# Side-chain replacements in a minibinder for stage III sporulation protein AG

The target is stage III sporulation protein AG from Clostridia, possibly a single domain of it.

Target sequence: MVAGLPVTRKNSKTAEDQNAEKTRLESRLEELLSNVEGVGEVEVIIMTGDEGNTENFSISGNNEVTGVLVAAQGAGSAVTVQNIQQAIMALFQIDANKIRIMKMK

Starting minibinder: SFSWERVIEAAKIFLPDESDEEIRELMRELMNSDEYREMMEEIRELVREAERRGIPTELVANLAMIYGLIGLKRRRRRRRA

The predicted pose of the binder on its target:
Amino acid sequence: MVAGLPVTRKNSKTAEDQNAEKTRLESRLEELLSNVEGVGEVEVIIMTGDEGNTENFSISGNNEVTGVLVAAQGAGSAVTVQNIQQAIMALFQIDANKIRIMKMK
Amino acid sequence: SFSWERVIEAAKIFLPDESDEEIRELMRELMNSDEYREMMEEIRELVREAERRGIPTELVANLAMIYGLIGLKRRRRRRRA
């Protein structure tokens, strides 16, 4: 039984194969979080330094995760929101104030 | 740097029925498994993406380890159940 064979047999090309495809990191994180009880469908966006940079002073060379946006079906539950937040803090080593969790409709 | 304690803390969120000791056992079993070696190719691709985006590569290691632990537990659960 072979599970997780990463064969890149993408024969059927769709609109997703347009080079604007979602990154593997966000996709893996979404899949992982969707396995947490109560979360349901989830979308994740990982933000890095350039997008949060409004200052002209040198911030180059220190590209780090500056924010994580999460939209989840289960984010109407405070327990689920806490669980998502704690998971992201553990994985990303960032403060809670850089994490925004929203309910997905 | 990579931190086993942070991986264990995160793993408890995804594996809430496992104690710290059980998670440590799963981590040891995973790292000695052939599946871990197969994961390394996928991990390399994730590392390349993280480097392009300026994302710390230790995030990739944390994510990959948690993913492997979940998969390994599912296989162990079938043997015991």
């Amino acid at each position: 039984m072979v599970a997780g064979l990463p064969v890149t047999r993408k024969n059927s090309k769709t609109a997703e194969d347009q080079n604007a495809e979602k990154t593997r990191l966000e996709s893996r994180l979404e899949e992982l979080l969707s396995n947490v009880e109560g979360v349901g469908e989830v979308e994740v966006i990982i933000m890095t330094g350039d997008e949060g940079n409004t200052e002209n002073f040198s911030i180059s060379g220190n590209n780090e995760v500056t924010g994580v946006l999460v939209a989840a079906q289960g984010a109407g539950s405070a327990v689920t929101v806490q669980n998502i937040q704690q998971a992201i803090m553990a994985l990303f080593q960032i403060d809670a104030n850089k994490i925004r969790i929203m309910k997905m409709k | 740097s990579f931190s086993w304690e942070r991986v264990i803390e995160a793993a408890k969120i995804f594996l809430p029925d496992e104690s710290d000791e059980e998670i440590r056992e799963l981590m040891r079993e995973l790292m000695n498994s052939d599946e871990y070696r197969e994961m390394m190719e996928e991990i390399r691709e994730l590392v390349r993406e993280a480097e392009r985006r300026g994302i710390p590569t230790e995030l990739v290691a944390n994510l990959a380890m948690i993913y492997g632990l979940i998969g390994l537990k599912r296989r162990r659960r079938r043997r015991r159940a």

All structures and binding outcomes here are computed predictions, not laboratory measurements.

## 1. R6Q+I66L+Y67L

Binder R6 touches target Q93. In the binder's fourth helix, I66 rests on target L32, and Y67 lies against target R28 and hydrogen-bonds to E31. How does this variant compare with the starting design?

Predicted affinity rises, and the variant becomes the template, the best design so far, on which later replacements are made. Q6 still touches Q93, L66 adds target L91, and L67 gives up the hydrogen bond but reaches L32 as well as R28 and E31. Broader nonpolar contact may outweigh the lost bond, though no replacement can be credited individually.

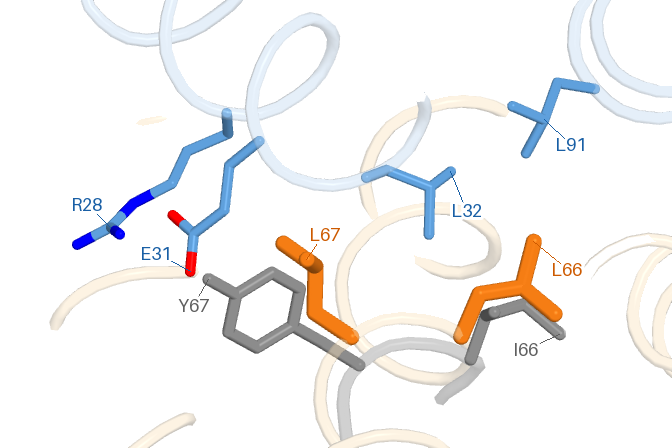
Y67L and I66L near target R28, E31, L32 and L91, with old side chains gray, new ones orange and target residues blue. The close-ups each come from a single predicted structure, whose polar contacts are dashed; the description keeps to bonds found in a majority of the models.

## 2. I55V

Binder I55, in the loop before the fourth helix, contacts target L25, I46, T48 and V65. What does removing one carbon do?

Predicted affinity holds steady, and the template stays. V55 keeps L25 and V65 while losing I46 and T48, which suggests those last contacts are dispensable.

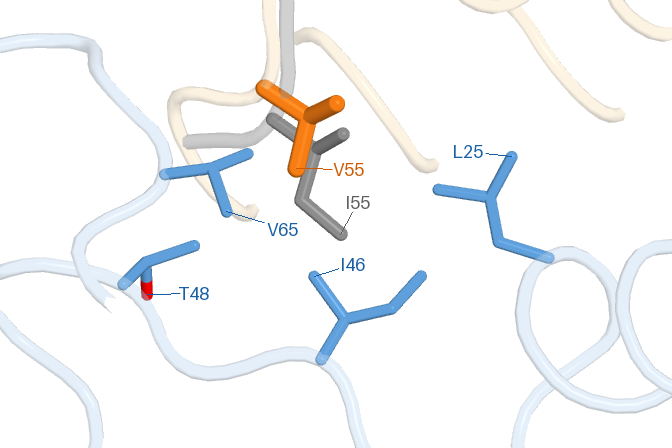
I55V among target L25, I46, T48 and V65.

## 3. G54L+L67A

Binder G54, in the same loop, forms a backbone-to-backbone hydrogen bond with target E64, while L67 covers target R28, E31 and L32. What follows from enlarging one and shrinking the other?

The modelled interface deteriorates, so neither replacement is kept. L54 loses the backbone bond and only grazes target D50 and E64, and A67 hardly reaches R28 and L32. Glycine may allow a loop shape that leucine disfavors, and alanine leaves nonpolar surface uncovered. Either could account for the decline.

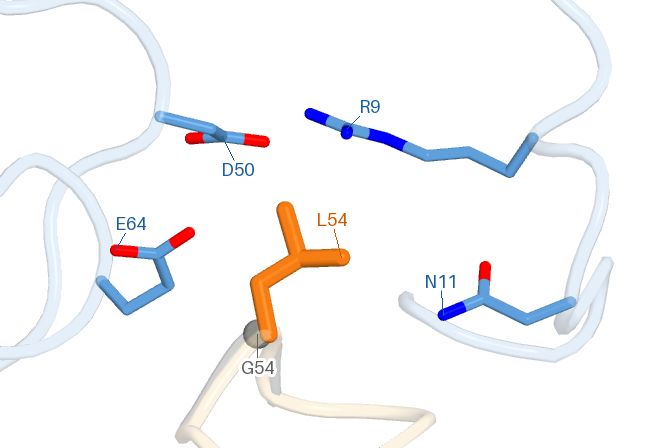
G54L near target D50 and E64, with the old binder laid onto the new pose.

## 4. F14L+V60A

From the binder's first helix, F14 spreads over target L32, L33, N35, V36 and A87. Binder V60 just brushes target L25. How do smaller side chains fare?

Predicted binding is essentially unchanged, and the template remains. L14 retains only L32 and N35, and A60 still brushes L25. Apparently a leucine that preserves part of the contact can stand in for the aromatic ring.

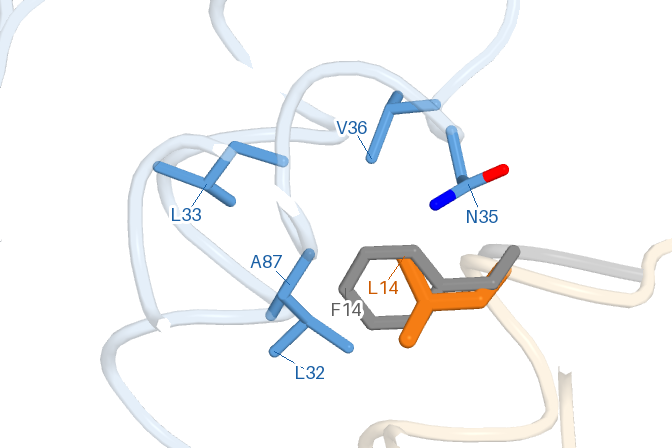
F14L beside target L32, L33, N35, V36 and A87.

## 5. I55W

What happens when binder I55, seated among target L25, I46, T48 and V65, becomes tryptophan?

This variant is expected to be a weaker binder and is dropped. W55 touches target T23, L25, E26, I46 and T48 but leaves V65. Binder E49 loses its hydrogen bond to the target L25 backbone, and binder R53 loses its bond to T23. Since valine is tolerated here, the likely trouble is bulk that displaces polar neighbors.

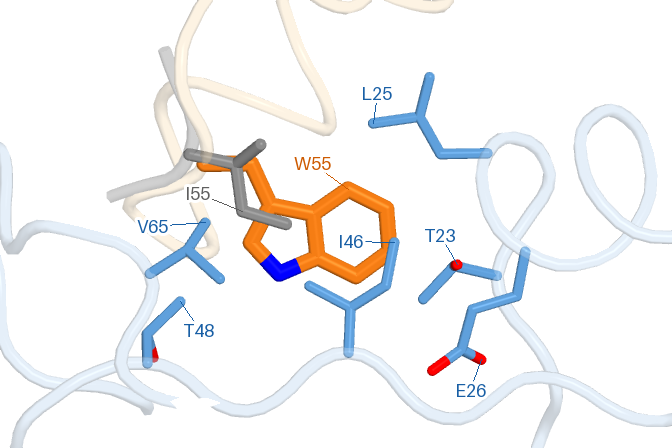
I55W with target T23, L25, E26, I46, T48 and V65.

## 6. E42N+E49L+I55Q

In the binder's third helix, E42 forms a salt bridge with target R28, and E49 hydrogen-bonds to target T23 and the backbone of R24 and L25. Binder I55 occupies its largely nonpolar site by target L25 and V65. What comes of changing the chemistry of all three?

Predicted affinity falls sharply, and the variant is discarded. It cannot be placed reliably on the target, so its contacts are unknown. Asparagine lacks the charge for a salt bridge, leucine's side chain cannot hydrogen-bond, and glutamine brings a polar group into nonpolar surroundings. Any of these might contribute.

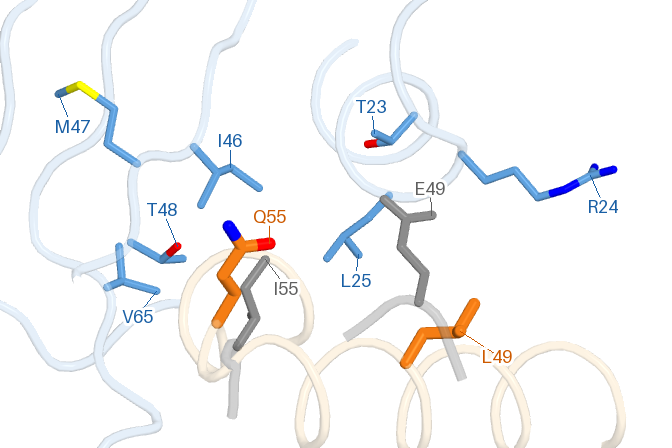
I55Q and E49L, laid onto the template's pose, near target T23, R24, L25, I46, T48 and V65.

## 7. I13V

Binder I13, in the first helix, leans on target Q86 and A87. Does the extra carbon matter?

The modelled interface scarcely changes in quality, so I13 stays. V13 meets target V36 and N83 instead, and in this template the new contacts seem to make up for the old.

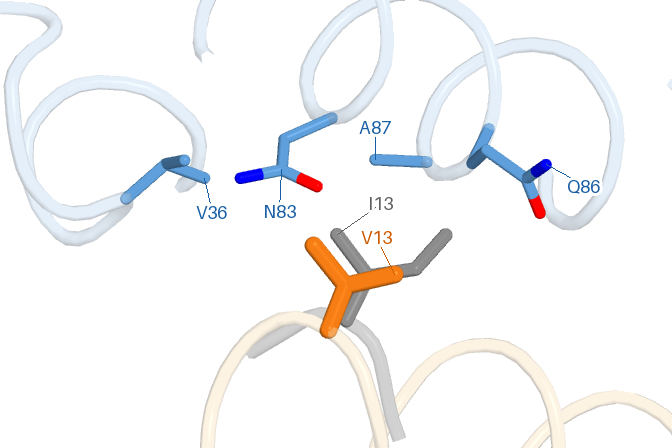
I13V with target V36, N83, Q86 and A87.

## 8. E49H+L59Y

Binder E49 hydrogen-bonds to target T23 and the R24 and L25 backbone. Binder L59, early in the fourth helix, touches target L25 and F92. How do two ring-bearing side chains compare?

The pair is predicted to impair binding and is not kept. Y59 contacts target V65, L91 and F92 and bonds to the F92 backbone, but H49 only skims T23, R24 and L25. A carboxylate is well suited to the exposed backbone NH groups at the start of a target helix, so losing it is a plausible cause, though tyrosine may share the blame.

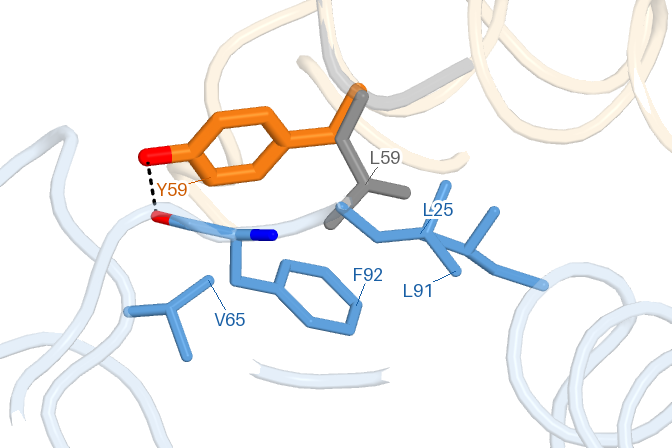
L59Y beside target L25, V65, L91 and F92.

## 9. L59T

Binder L59 makes nonpolar contact with target L25 and F92. What does a smaller side chain with a hydroxyl do here?

The modelled interface improves, and T59 enters the template. It gives up L25, touches target L91 and F92, and hydrogen-bonds to the L91 backbone. Carbonyls near the end of a helix often lack partners, and threonine probably satisfies one while its methyl group maintains nonpolar contact.

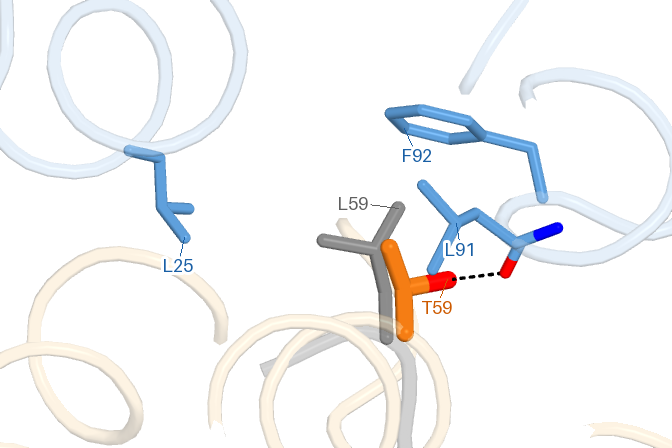
L59T beside target L25, L91 and F92.

## 10. A10V+E45R

Binder A10, in the first helix, only just reaches target A90. Binder E45, in the third, forms a salt bridge with target R24. What is the effect of added bulk and a reversed charge?

The variant is expected to be a stronger binder, and both replacements are carried forward. V10 sits against A90. R45 lies along R24 despite their like charges, while binder E42 gains a salt bridge to R24. Binder R53 loses its bond to target T23, and I55 its contact with target I46. Better filling at A90 and a substitute partner for R24 may explain the gain, but arginine itself is not shown to help.

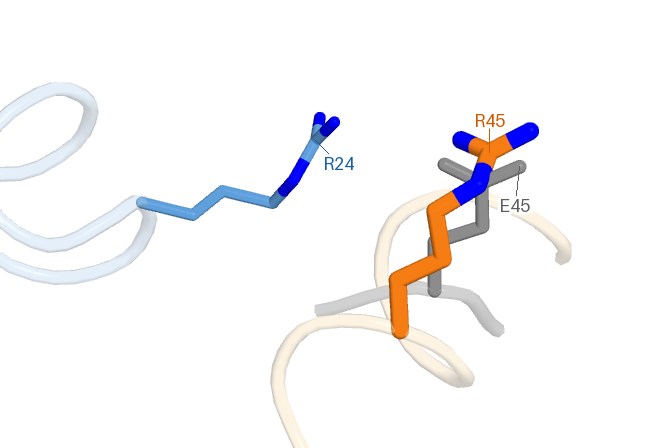
E45R next to target R24.

## 11. T59L

Binder T59 touches target L91 and F92 and bonds to the L91 backbone. How does leucine behave in the updated template?

Predicted affinity falls steeply, so threonine stays. L59 touches the same residues without the hydrogen bond, and the binder's loop loses contacts from I55 to target F92 and from P56 to target N63. This single replacement supports the idea that threonine's compact shape and bond to L91 help seat the region.

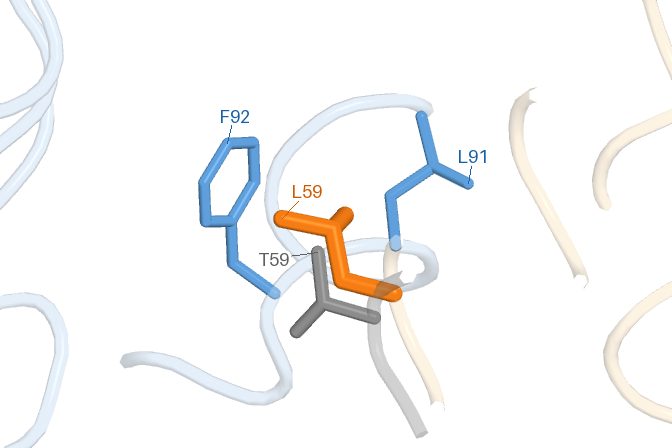
T59L against target L91 and F92.

## 12. I13V+S19T+I70V

Binder I13 now contacts target N83, Q86 and A87. Binder S19 lies in a loop with no lasting hold on the target, and I70, in the fourth helix, touches target N35. What do these conservative replacements add up to?

Together they are predicted to impair binding, and the template stands. V13 retains only N83, T19 makes no consistent contact, and V70 still touches N35, which binder F14 no longer reaches. Thinner contact along the first helix may be responsible. Since I13V alone was neutral earlier, any cost it carries would depend on context.

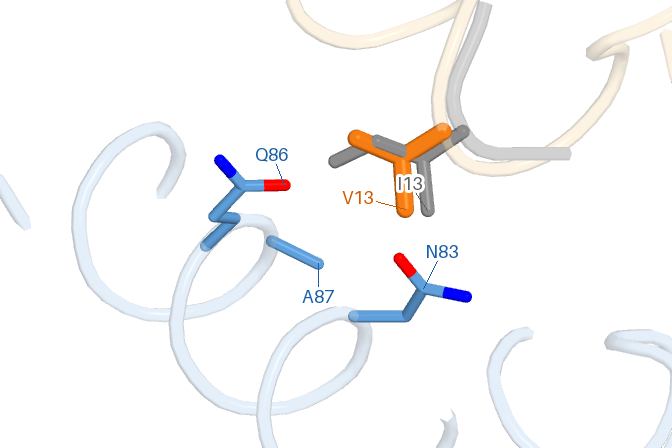
I13V near target N83, Q86 and A87.

## 13. E51L+L66F

Binder E51, in the third helix, has no regular partner on the target, while L66 rests on target L32. How does a more hydrophobic pair fare?

The modelled interface deteriorates badly, and the variant is set aside. The pose shifts, with neither new residue in sustained contact. Binder V10 leaves target A90, F14 leaves N35, and G54 loses its backbone bond to E64. Phenylalanine may be too large for a site that accepts isoleucine and leucine, although E51L cannot be excluded.

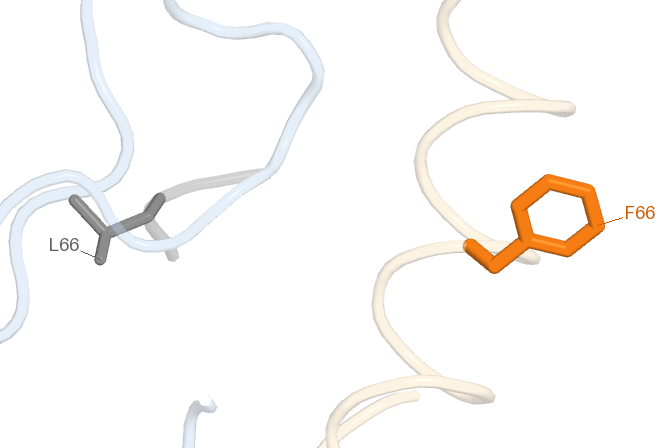
L66F, with the old binder laid onto the new pose and no target residue near enough to draw.

## 14. T59F+L63D

Binder T59 bonds to the target L91 backbone and touches F92. A helical turn along, L63 nestles among target R28, L29 and L32. What do phenylalanine and aspartate do in their places?

This is expected to be a much weaker binder, and it is not adopted. No trustworthy pose emerges. Phenylalanine cannot supply threonine's hydrogen bond, and aspartate would put a charge against two leucines, a cost that nearby R28 may not repay.

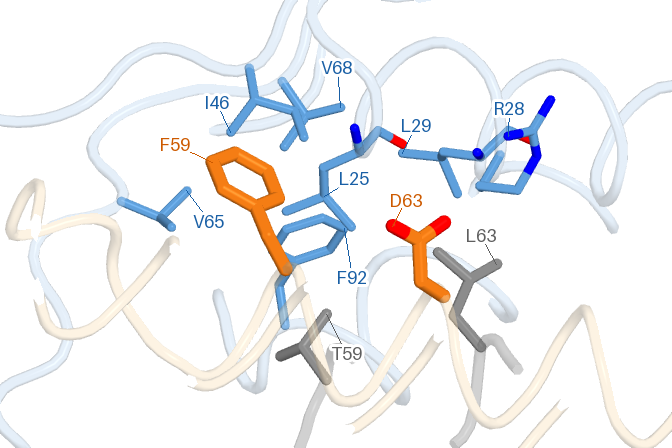
L63D and T59F, laid onto the template's pose, near target L25, R28, L29, V65 and F92.

## 15. E42V+P56F

Binder E42 forms salt bridges with target R24 and R28, and loop residue P56 touches target N63. What happens with valine and phenylalanine there?

The pair is predicted to impair binding severely, leaving the template as it is. The binder's placement is too uncertain to read contacts from. Valine cannot pair with the arginines, and removing proline may loosen the loop, but the two effects cannot be separated.

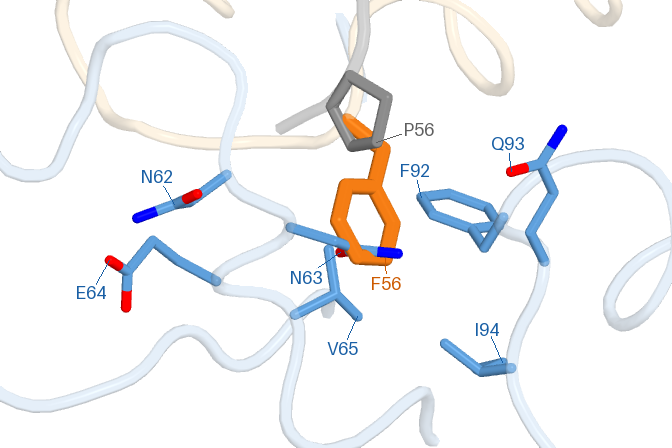
P56F, laid onto the template's pose, near target N62, N63, E64, V65 and F92.

## 16. R53H+I70F

At the end of the binder's third helix, R53 forms a salt bridge with target E26 and a hydrogen bond to the I46 backbone. Binder I70 touches target N35. How do rings serve at these positions?

Predicted affinity falls a long way, and both replacements are rejected. H53 makes only glancing contact with target T23, T48 and E64. F70 adds target L32, but binder I13, F14 and I55 lose target N83, N35 and F92, respectively. Histidine probably lacks the reach and charge to replace arginine, and F70 may also disturb its neighbors.

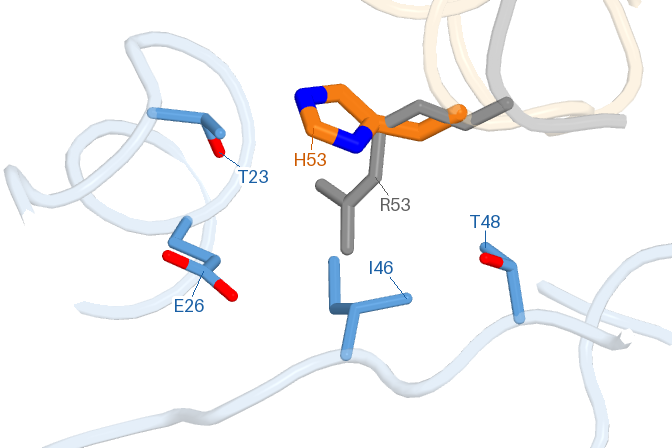
R53H near target T23, E26, I46 and T48.

## 17. E29L+I43E+I70V

Binder E29 and I43, in the second and third helices, make no persistent target contact, and I70 touches target N35. What do these three replacements change?

Predicted affinity stays about level, and the template is retained. L29 and E43 remain out of contact, and V70 keeps N35. Binder V10 and L66 gain target L91, while E49 loses its bond to target T23. These small shifts may offset one another, and valine appears tolerable at position 70.

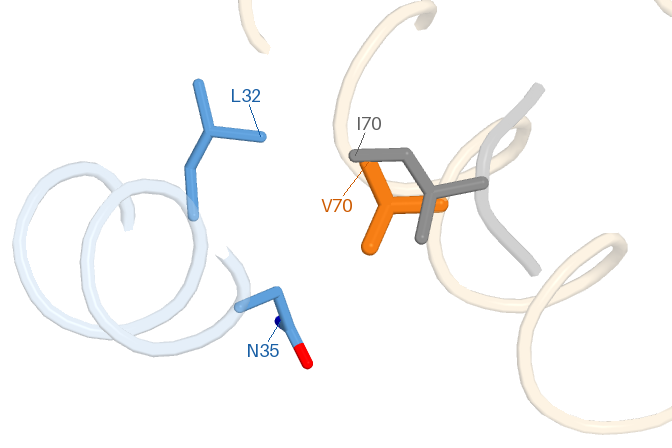
I70V near target L32 and N35.

## 18. I13V+N62S+I70V

Binder I13 contacts target N83, Q86 and A87. In the fourth helix, N62 lightly touches target L91 and I70 meets N35. What results from shortening all three?

The modelled interface deteriorates, so the template is unchanged. S62 and V70 keep similar contacts, but V13 holds only N83 and binder F14 loses N35, as in variant 12. Because I70V is tolerated in variant 17, the pattern points toward I13V in this template, or its combination with I70V, without proving either.

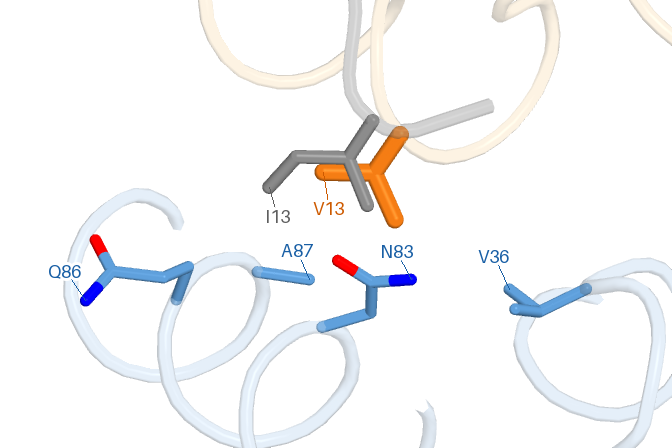
I13V with target V36, N83, Q86 and A87.

## The best design and what the target favors

The best design is variant 10, which carries R6Q+A10V+E45R+L59T+I66L+Y67L. It is expected to be a much stronger binder than the starting design, and its interface is predicted with confidence.

Final sequence: SFSWEQVIEVAKIFLPDESDEEIRELMRELMNSDEYREMMEEIRRLVREAERRGIPTETVANLAMLLGLIGLKRRRRRRRA

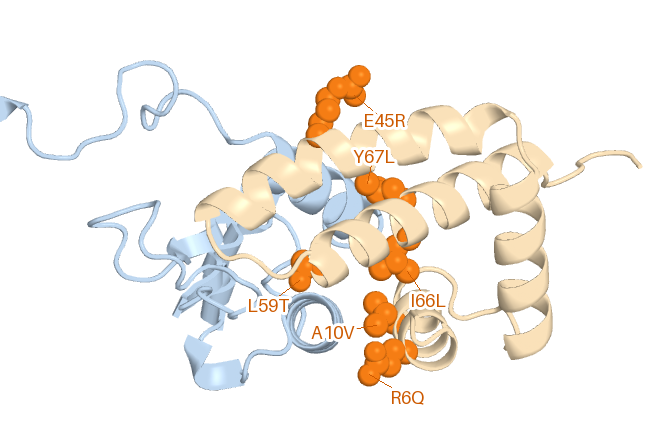
The final complex, with the target pale blue, the binder pale orange and side chains that differ from the start as orange spheres.

The predictions favor moderately sized nonpolar side chains over the target's helices: binder L63, L66 and L67 around target L32, and V10 and I13 against target A90 and A87. Binder position 14 accepts phenylalanine or leucine, and position 55 accepts isoleucine or valine against target L25 and V65.

They also favor well-placed polar groups. The clearest is binder T59, bonded to the target L91 backbone. Evidence from combined replacements supports keeping binder E42 for target R24 and R28, E49 for the backbone of R24 and L25, R53 for E26 and the I46 backbone, and G54 for the E64 backbone.

The predictions argue most directly against tryptophan at binder position 55 and leucine at 59. Less certainly, they discourage aromatic rings at 56, 66 and 70, a charge at 63, alanine at 67, and shortening 13 and 70 together. In these models, extra hydrophobic bulk does not make up for lost hydrogen bonds to the target's backbone.